# Fitting a two-helix minibinder to a cyanobacterial nucleotidyltransferase

The target is a putative nucleotidyltransferase from Cyanophyceae; the sequence shown may be one domain of it.

Target sequence: MNSYKATARRRKQSAIAQTEKRWQQAQIIAQQASNFLRQEYGEIQVILFGSSTQRDRFHLHSDIDLAIKGLPPEHFFKVVAQLQDLSPEFQVDLVQLEYCQNSLHQLILEEGKPL

Starting minibinder: MSEEEKEILKELLEEYRDIRKKIKREFARIIKEGTKNMDPSERDKFFAKGYKEFMEQLEELNEIFDEIEELIE

Predicted starting complex, target first:
Amino acid sequence: MNSYKATARRRKQSAIAQTEKRWQQAQIIAQQASNFLRQEYGEIQVILFGSSTQRDRFHLHSDIDLAIKGLPPEHFFKVVAQLQDLSPEFQVDLVQLEYCQNSLHQLILEEGKPL
Amino acid sequence: MSEEEKEILKELLEEYRDIRKKIKREFARIIKEGTKNMDPSERDKFFAKGYKEFMEQLEELNEIFDEIEELIE
Repeated sequence: MNSYKATARRRKQSAIAQTEKRWQQAQIIAQQASNFLRQEYGEIQVILFGSSTQRDRFHLHSDIDLAIKGLPPEHFFKVVAQLQDLSPEFQVDLVQLEYCQNSLHQLILEEGKPL
Repeated sequence: MSEEEKEILKELLEEYRDIRKKIKREFARIIKEGTKNMDPSERDKFFAKGYKEFMEQLEELNEIFDEIEELIE
């Protein structure tokens, strides 16, 4: 029995399990972020996009990418800071749907997951 | 434009977007830490100033980057 092959198989299986757990955490954190933001800022839309929207696109270093619509611009950096506090294990990106590049706007509308 | 040149531009645009993500996070962190001992209304003024001084400039660049993306489809 080749012990190197058994060790490599265990590492691969551990990496798969680790990625699955992290993906599940990302879904929970994204929903928590949306709930917090609606509670704090009222009538806004929050959309998850990017690699964390689909399990097969997700990897161990994936960001949580959030788009927001309806947030007053003067609150933007405060919200970015609040989101960083909610998710110390993830880097969270925030994109304003009203002010982003056209191609990104289209991507968010086509592939995004409303939260 | 050649297909190789289009691919180089796509890679550069992706790098720019990644840098924007990092800058947004670092600005928010710096403002939060620099104002942590202020009352909430004073802190809000610094967050609003950060948006005006930084993000409004990046929004002006969107027109240029939209044009570049149209060239590479």

The structures and the changes in binding described here were all computed by a model that judges predicted interfaces; none was measured.

## Helix 1 and the acidic strands

The first step combined L9K/K10R/K24T, all on the binder's helix 1. L9 and K10 had no steady contact with the target. K24 lay against the target's F76, formed a salt bridge with D93 and hydrogen-bonded to the backbone of L94. Binding of the target by this binder after L9K/K10R/K24T was predicted to improve plainly, and the triple swap became the current lead. T24 kept only F76, while binder L13 now rested on S103, L104 and L107. That added nonpolar packing may have helped, but the lost polar contacts point the other way, so the contacts do not settle the cause.

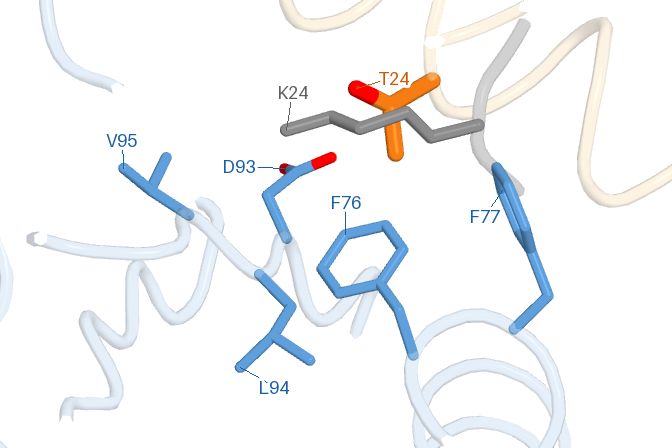
Close-up of K24T, with the old side chain in gray, the new one in orange and target residues F76, F77, D93, L94 and V95 in blue. Dashes in these pictures mark polar contacts in a single prediction; the text follows the consensus of the predictions, so the two can differ.

Next came K21R/L58H/D66I. On helix 1, K21 bridged the target's D63 and D65 and lay against D93. On helix 2, L58 grazed Y99, and D66 hydrogen-bonded to Q101 and to the backbone of N102. Grafting these swaps onto the current lead was predicted to loosen its grip on the target badly, so the lead stayed as it was. R21 held D93 but lost D63 and D65, and neither H58 nor I66 made a steady contact. Isoleucine's side chain cannot hydrogen-bond, which probably contributed at 66, though the three swaps were never separated.

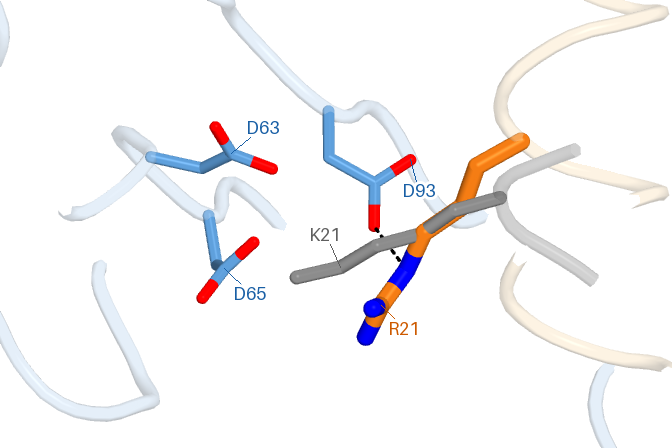
Close-up of K21R beside target residues D63, D65 and D93.

## The F76/F77 patch

The third step was A28L/Y51A. A28, on helix 1, touched the target's F77. Y51, on helix 2, covered P73, F76, F77 and Q96 and hydrogen-bonded to Q96. It seems from the model that the A28L/Y51A variant would bind the target more strongly than the current lead, by a clear margin, and it took over as lead. L28 reached F77, V80 and A81, whereas A51 kept only a contact with E74. The larger nonpolar side chain at 28 likely suited that greasy surface, although the pair was tested together.

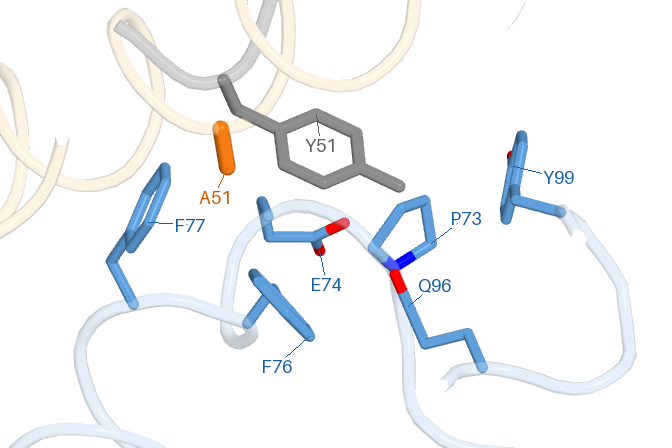
Close-up of Y51A beside target residues P73, E74, F76, F77, Q96 and Y99.

L13V/R25K/D44V/E59R followed. L13 rested on the target's S103 and L104, while R25, D44 and E59 made only marginal contacts with Q91, K78 and Y99 respectively. Against the current lead, this set was predicted to leave the binder essentially unchanged, and it was not carried forward. V13 kept both of its neighbors and K25 still grazed Q91; V44 and R59 let go. The result fits swaps that either preserved character, as at 13 and 25, or touched little to begin with.

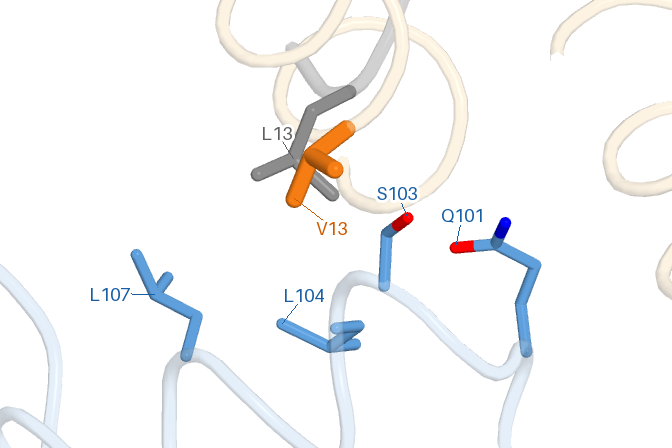
Close-up of L13V beside target residues Q101, S103, L104 and L107.

Then two helix 2 phenylalanines changed together, F47Y/F54Y. F47 lay on the target's F77 and K78, and F54 on F76 and F77. With F47Y/F54Y on this binder, the prediction was binding just like the current lead's, so the lead stood. Both tyrosines kept the same neighbors, probably because the aromatic ring was retained.

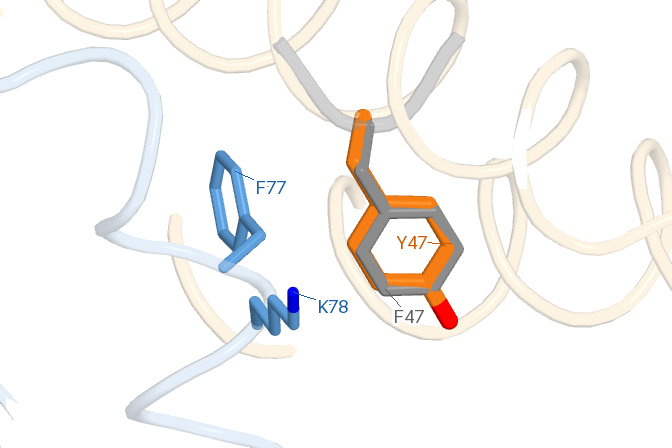
Close-up of F47Y beside target residues F77 and K78.

## From the patch to the 99–104 segment

The sixth step, R17L/I31V/M55Q/N62L, spanned both helices. R17 bridged the target's D65 and touched L104; I31 met F77; M55 lay on F76, Q96 and Y99; N62 hydrogen-bonded to the backbone of Y99 and rested on Q101. The R17L/I31V/M55Q/N62L change was predicted to hurt binding severely, and the lead was kept. L17 traded D65 for F49, V31 lost F77, and Q55 kept its neighbors while adding a hydrogen bond to Q96. L62 touched Q101 and L104 but could not replace the lost hydrogen bond, a plausible part of the damage. Binder Y16 also came away from Q101 and L104.

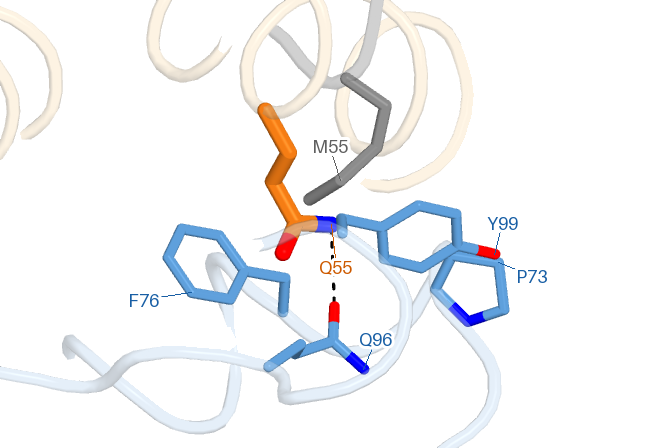
Close-up of M55Q beside target residues P73, F76, Q96 and Y99.

R17I/R20Q/F54W came next. R17 still had D65 and L104, R20 lay on V95 and hydrogen-bonded to the backbone of Y99, and F54 covered F76 and F77. Binding of the target by this binder after R17I/R20Q/F54W was predicted to remain comparable, and the lead did not change. I17 kept L104 alone, Q20 only skimmed V95 and L104, and W54 held both phenylalanines. Another aromatic ring was evidently acceptable at 54 in the model; why the weaker contacts at 17 and 20 cost so little is not clear.

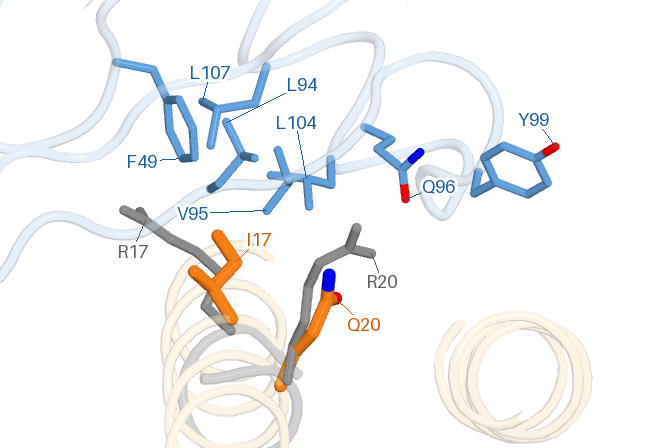
Close-up of R17I and R20Q beside target residues F49, L94, V95, Q96, Y99, L104 and L107.

The following step returned to that face with L13I/R17H/R20H/E69I. The old L13, R17 and R20 had the contacts already described, and E69, near the end of helix 2, hydrogen-bonded to the target's Q101 and S103. Grafting these four swaps onto the current lead was predicted to improve its grip on the target plainly, and they were carried forward. I13 kept S103 and L104, H17 met F49 and D65, H20 kept V95, and I69 made only slight contact. Binder R10 gained a salt bridge with the target's E111. That opposite-charge pairing may have helped, but the gain belongs to the set, not to any one swap.

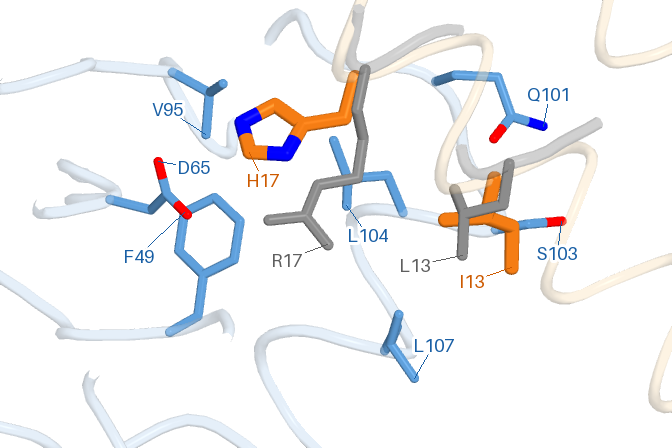
Close-up of R17H and L13I beside target residues F49, D65, V95, Q101, S103, L104 and L107.

## Nonpolar contacts along both helices

F27I/A48V/M55I was tried on this new lead. F27 lay against the target's F77, A48 grazed E74, and M55 touched Y99. It seems from the model that this variant would bind the target about as strongly as the current lead, which was retained. I27 kept F77, V48 settled on E74, and I55 touched P73 and Y99. Keeping these side chains nonpolar probably preserved the fit.

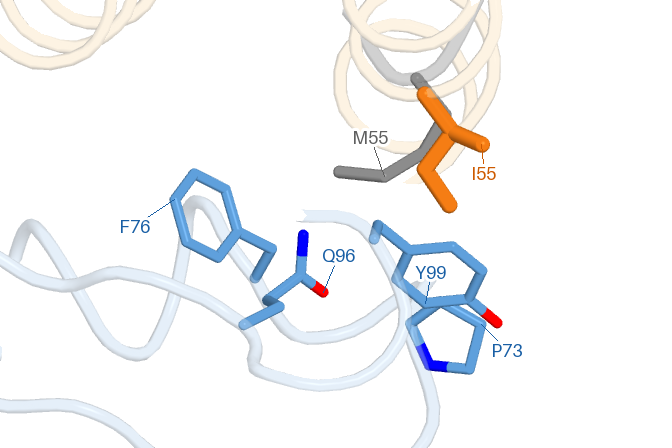
Close-up of M55I beside target residues P73, F76, Q96 and Y99.

The tenth step paired Y16H with N62A. Y16 rested on the target's C100, Q101 and L104 and hydrogen-bonded to the backbone of Q101. N62 hydrogen-bonded to the backbones of Y99 and Q101. Against the current lead, Y16H/N62A was predicted to leave a much poorer binder, so it was dropped. H16 contacted only Q101, though with a hydrogen bond, and A62 touched C100 and Q101 without one. Alanine's side chain cannot hydrogen-bond, a likely contributor, but the two losses cannot be weighed apart.

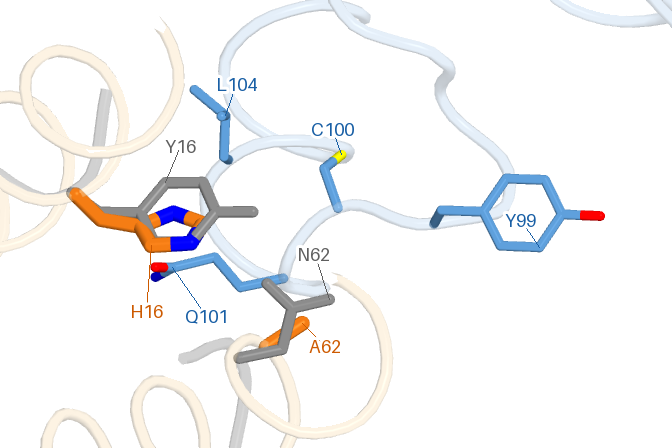
Close-up of N62A and Y16H beside target residues Y99, C100, Q101 and L104.

I31L/L58I/F65Y came after. I31 touched the target's F77, L58 lay on Y99, and F65 on Q101. With I31L/L58I/F65Y on this binder, the model expected binding just like the current lead's, and the lead stayed. L31 and Y65 kept their contacts, while I58 only brushed Y99. Each swap stayed close in character to the original, which may be why little changed.

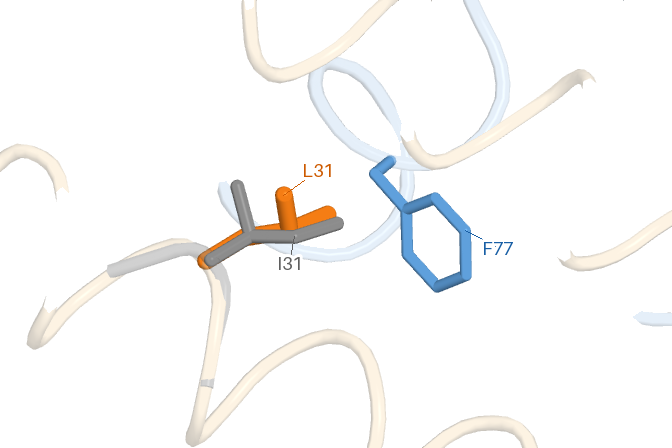
Close-up of I31L beside target residue F77.

## L28, Y16 and N62 against their neighbors

L28W/N62Y changed one residue on each helix. L28 covered the target's F77, V80 and A81; N62 had its two backbone hydrogen bonds. The L28W/N62Y change was predicted to hurt binding, and the lead held. W28 kept all three neighbors and added a hydrogen bond to Q84. Y62 touched Y99, C100 and Q101 but lost both hydrogen bonds, a plausible reason for the decline.

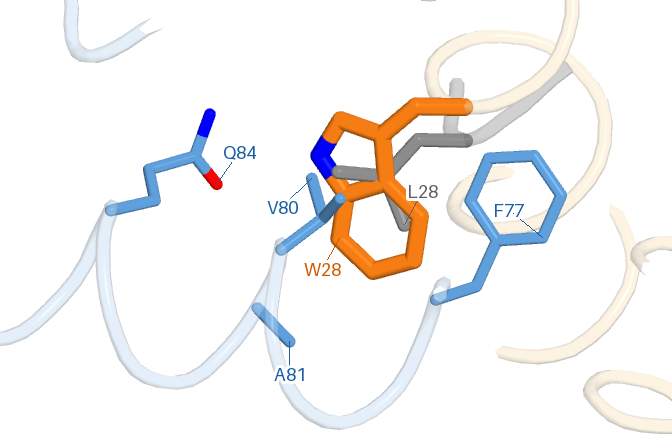
Close-up of L28W beside target residues F77, V80, A81 and Q84.

Y16R/F65Y followed, replacing Y16, with its contacts to C100, Q101 and L104, and F65, which lay on Q101. Binding of the target by this binder after Y16R/F65Y was predicted to deteriorate sharply, so the lead was unchanged. R16 kept only Q101; Y65 held its place. Since F65Y had already appeared in a variant that matched the lead, the loss probably came mostly from exchanging an aromatic side chain for a charged one at 16.

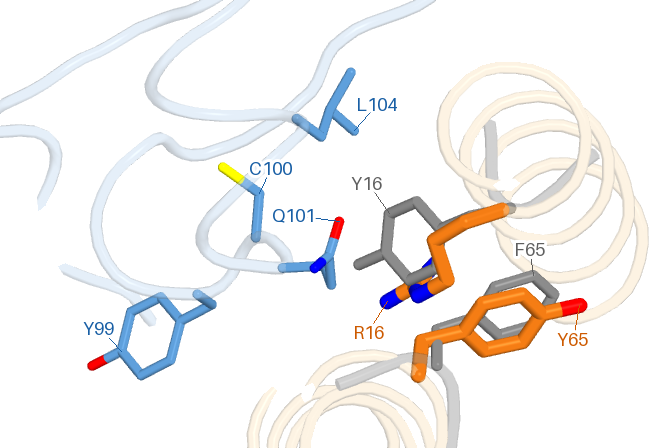
Close-up of Y16R and F65Y beside target residues Y99, C100, Q101 and L104.

The next set was I13D/F27L/L28Y/N62S. In the lead, I13 lay on S103 and L104, F27 on F77, L28 on F77, V80 and A81, and N62 held the backbones of Y99 and Q101. Grafting this set onto the current lead was predicted to loosen its grip on the target, and it went no further. D13 hydrogen-bonded to S103 but left L104; L27 and Y28 kept their neighbors; S62 kept only the hydrogen bond to Q101. A negative charge where a nonpolar side chain had sat is one likely cost, and the lost Y99 hydrogen bond another.

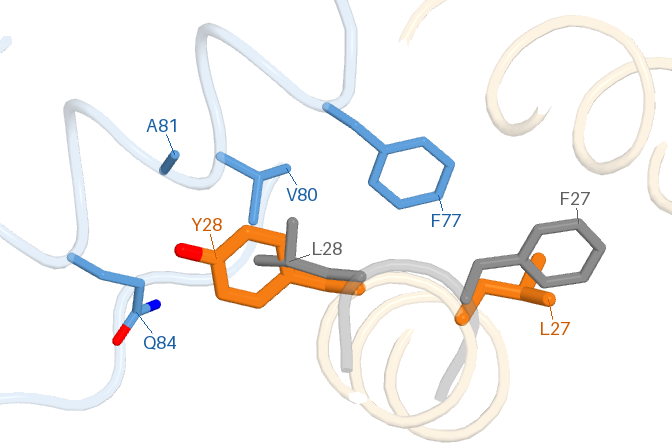
Close-up of L28Y and F27L beside target residues F77, V80, A81 and Q84.

Y16F/R25Y/G50K came next. Y16 was as before, R25 bridged the target's D63 and D93 and lay on Q91, and G50 grazed F77. It seems from the model that this variant would bind the target less strongly than the current lead, which was kept. F16 only skimmed Q101. Y25 gained several contacts, including hydrogen bonds to D93 and the backbone of V92, but no longer offered a positive charge to D63 and D93. K50 rested on F77. Losing the hydroxyl at 16 and the charge at 25 may both have mattered.

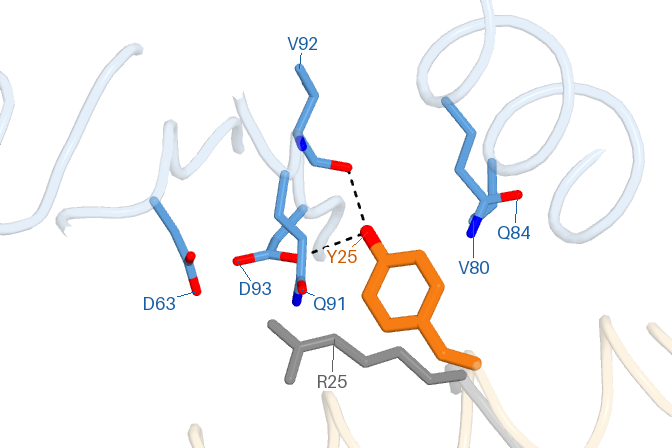
Close-up of R25Y beside target residues D63, V80, Q84, Q91, V92 and D93.

L28R/F65L again changed both helices: L28 had its three nonpolar neighbors, and F65 lay on Q101. Against the current lead, L28R/F65L was predicted to leave a poorer binder, and the lead remained. R28 kept only V80, while L65 still touched Q101. A charged side chain probably suited the surface of F77, V80 and A81 less well than leucine.

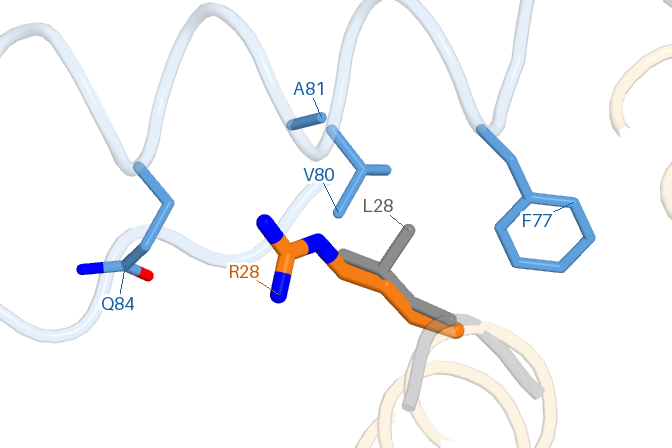
Close-up of L28R beside target residues F77, V80, A81 and Q84.

## The overall best design

The best design was the lead set by L13I/R17H/R20H/E69I, which also carried L9K/K10R/K24T and A28L/Y51A. It was predicted to bind far better than the starting minibinder.

Final minibinder: MSEEEKEIKRELIEEYHDIHKKITREFLRIIKEGTKNMDPSERDKFFAKGAKEFMEQLEELNEIFDEIIELIE

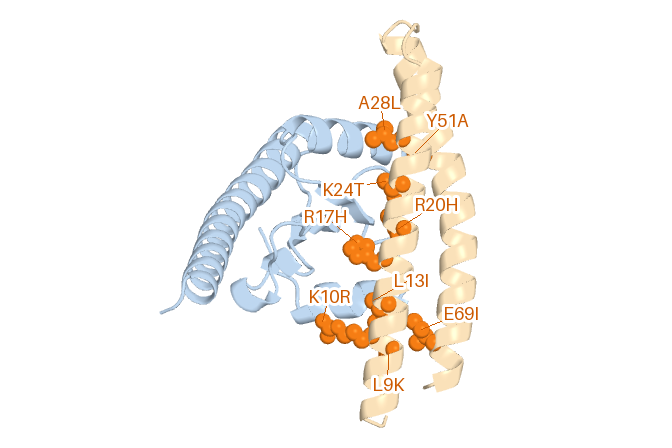
The whole final complex, with the target pale blue, the binder pale orange and the side chains that differ from the start shown as orange spheres.

## What this target wants from a binder

The predictions favor a nonpolar core against the target's F76, F77, V80 and A81. Leucine at binder position 28 is the best supported choice: it arrived with a gain, and tryptophan, tyrosine and arginine there all came in weaker variants, though never alone. Positions 47 and 54 accepted different aromatics, and 27 and 31 accepted some nonpolar exchanges.

Along the target's 99–104 segment, the predictions favor tyrosine at 16, which combines an aromatic ring with a hydroxyl. Histidine, arginine and phenylalanine all accompanied losses, with arginine the clearest case. They also favor asparagine at 62, holding the backbones of Y99 and Q101; leucine, alanine, tyrosine and serine each came in weaker sets. Position 13 tolerated leucine, valine or isoleucine, while aspartate appeared only in a losing combination.

Facing the target's acidic D63, D65 and D93, lysine at 21 and a positive charge at 25 look worth keeping. Positions 17 and 20 were more forgiving. What to avoid, as far as these combined swaps can show, is charge against the nonpolar patch, loss of the aromatic at 16, and side chains at 62 that give up its hydrogen bonds. Extra contacts alone were no guarantee of a better prediction.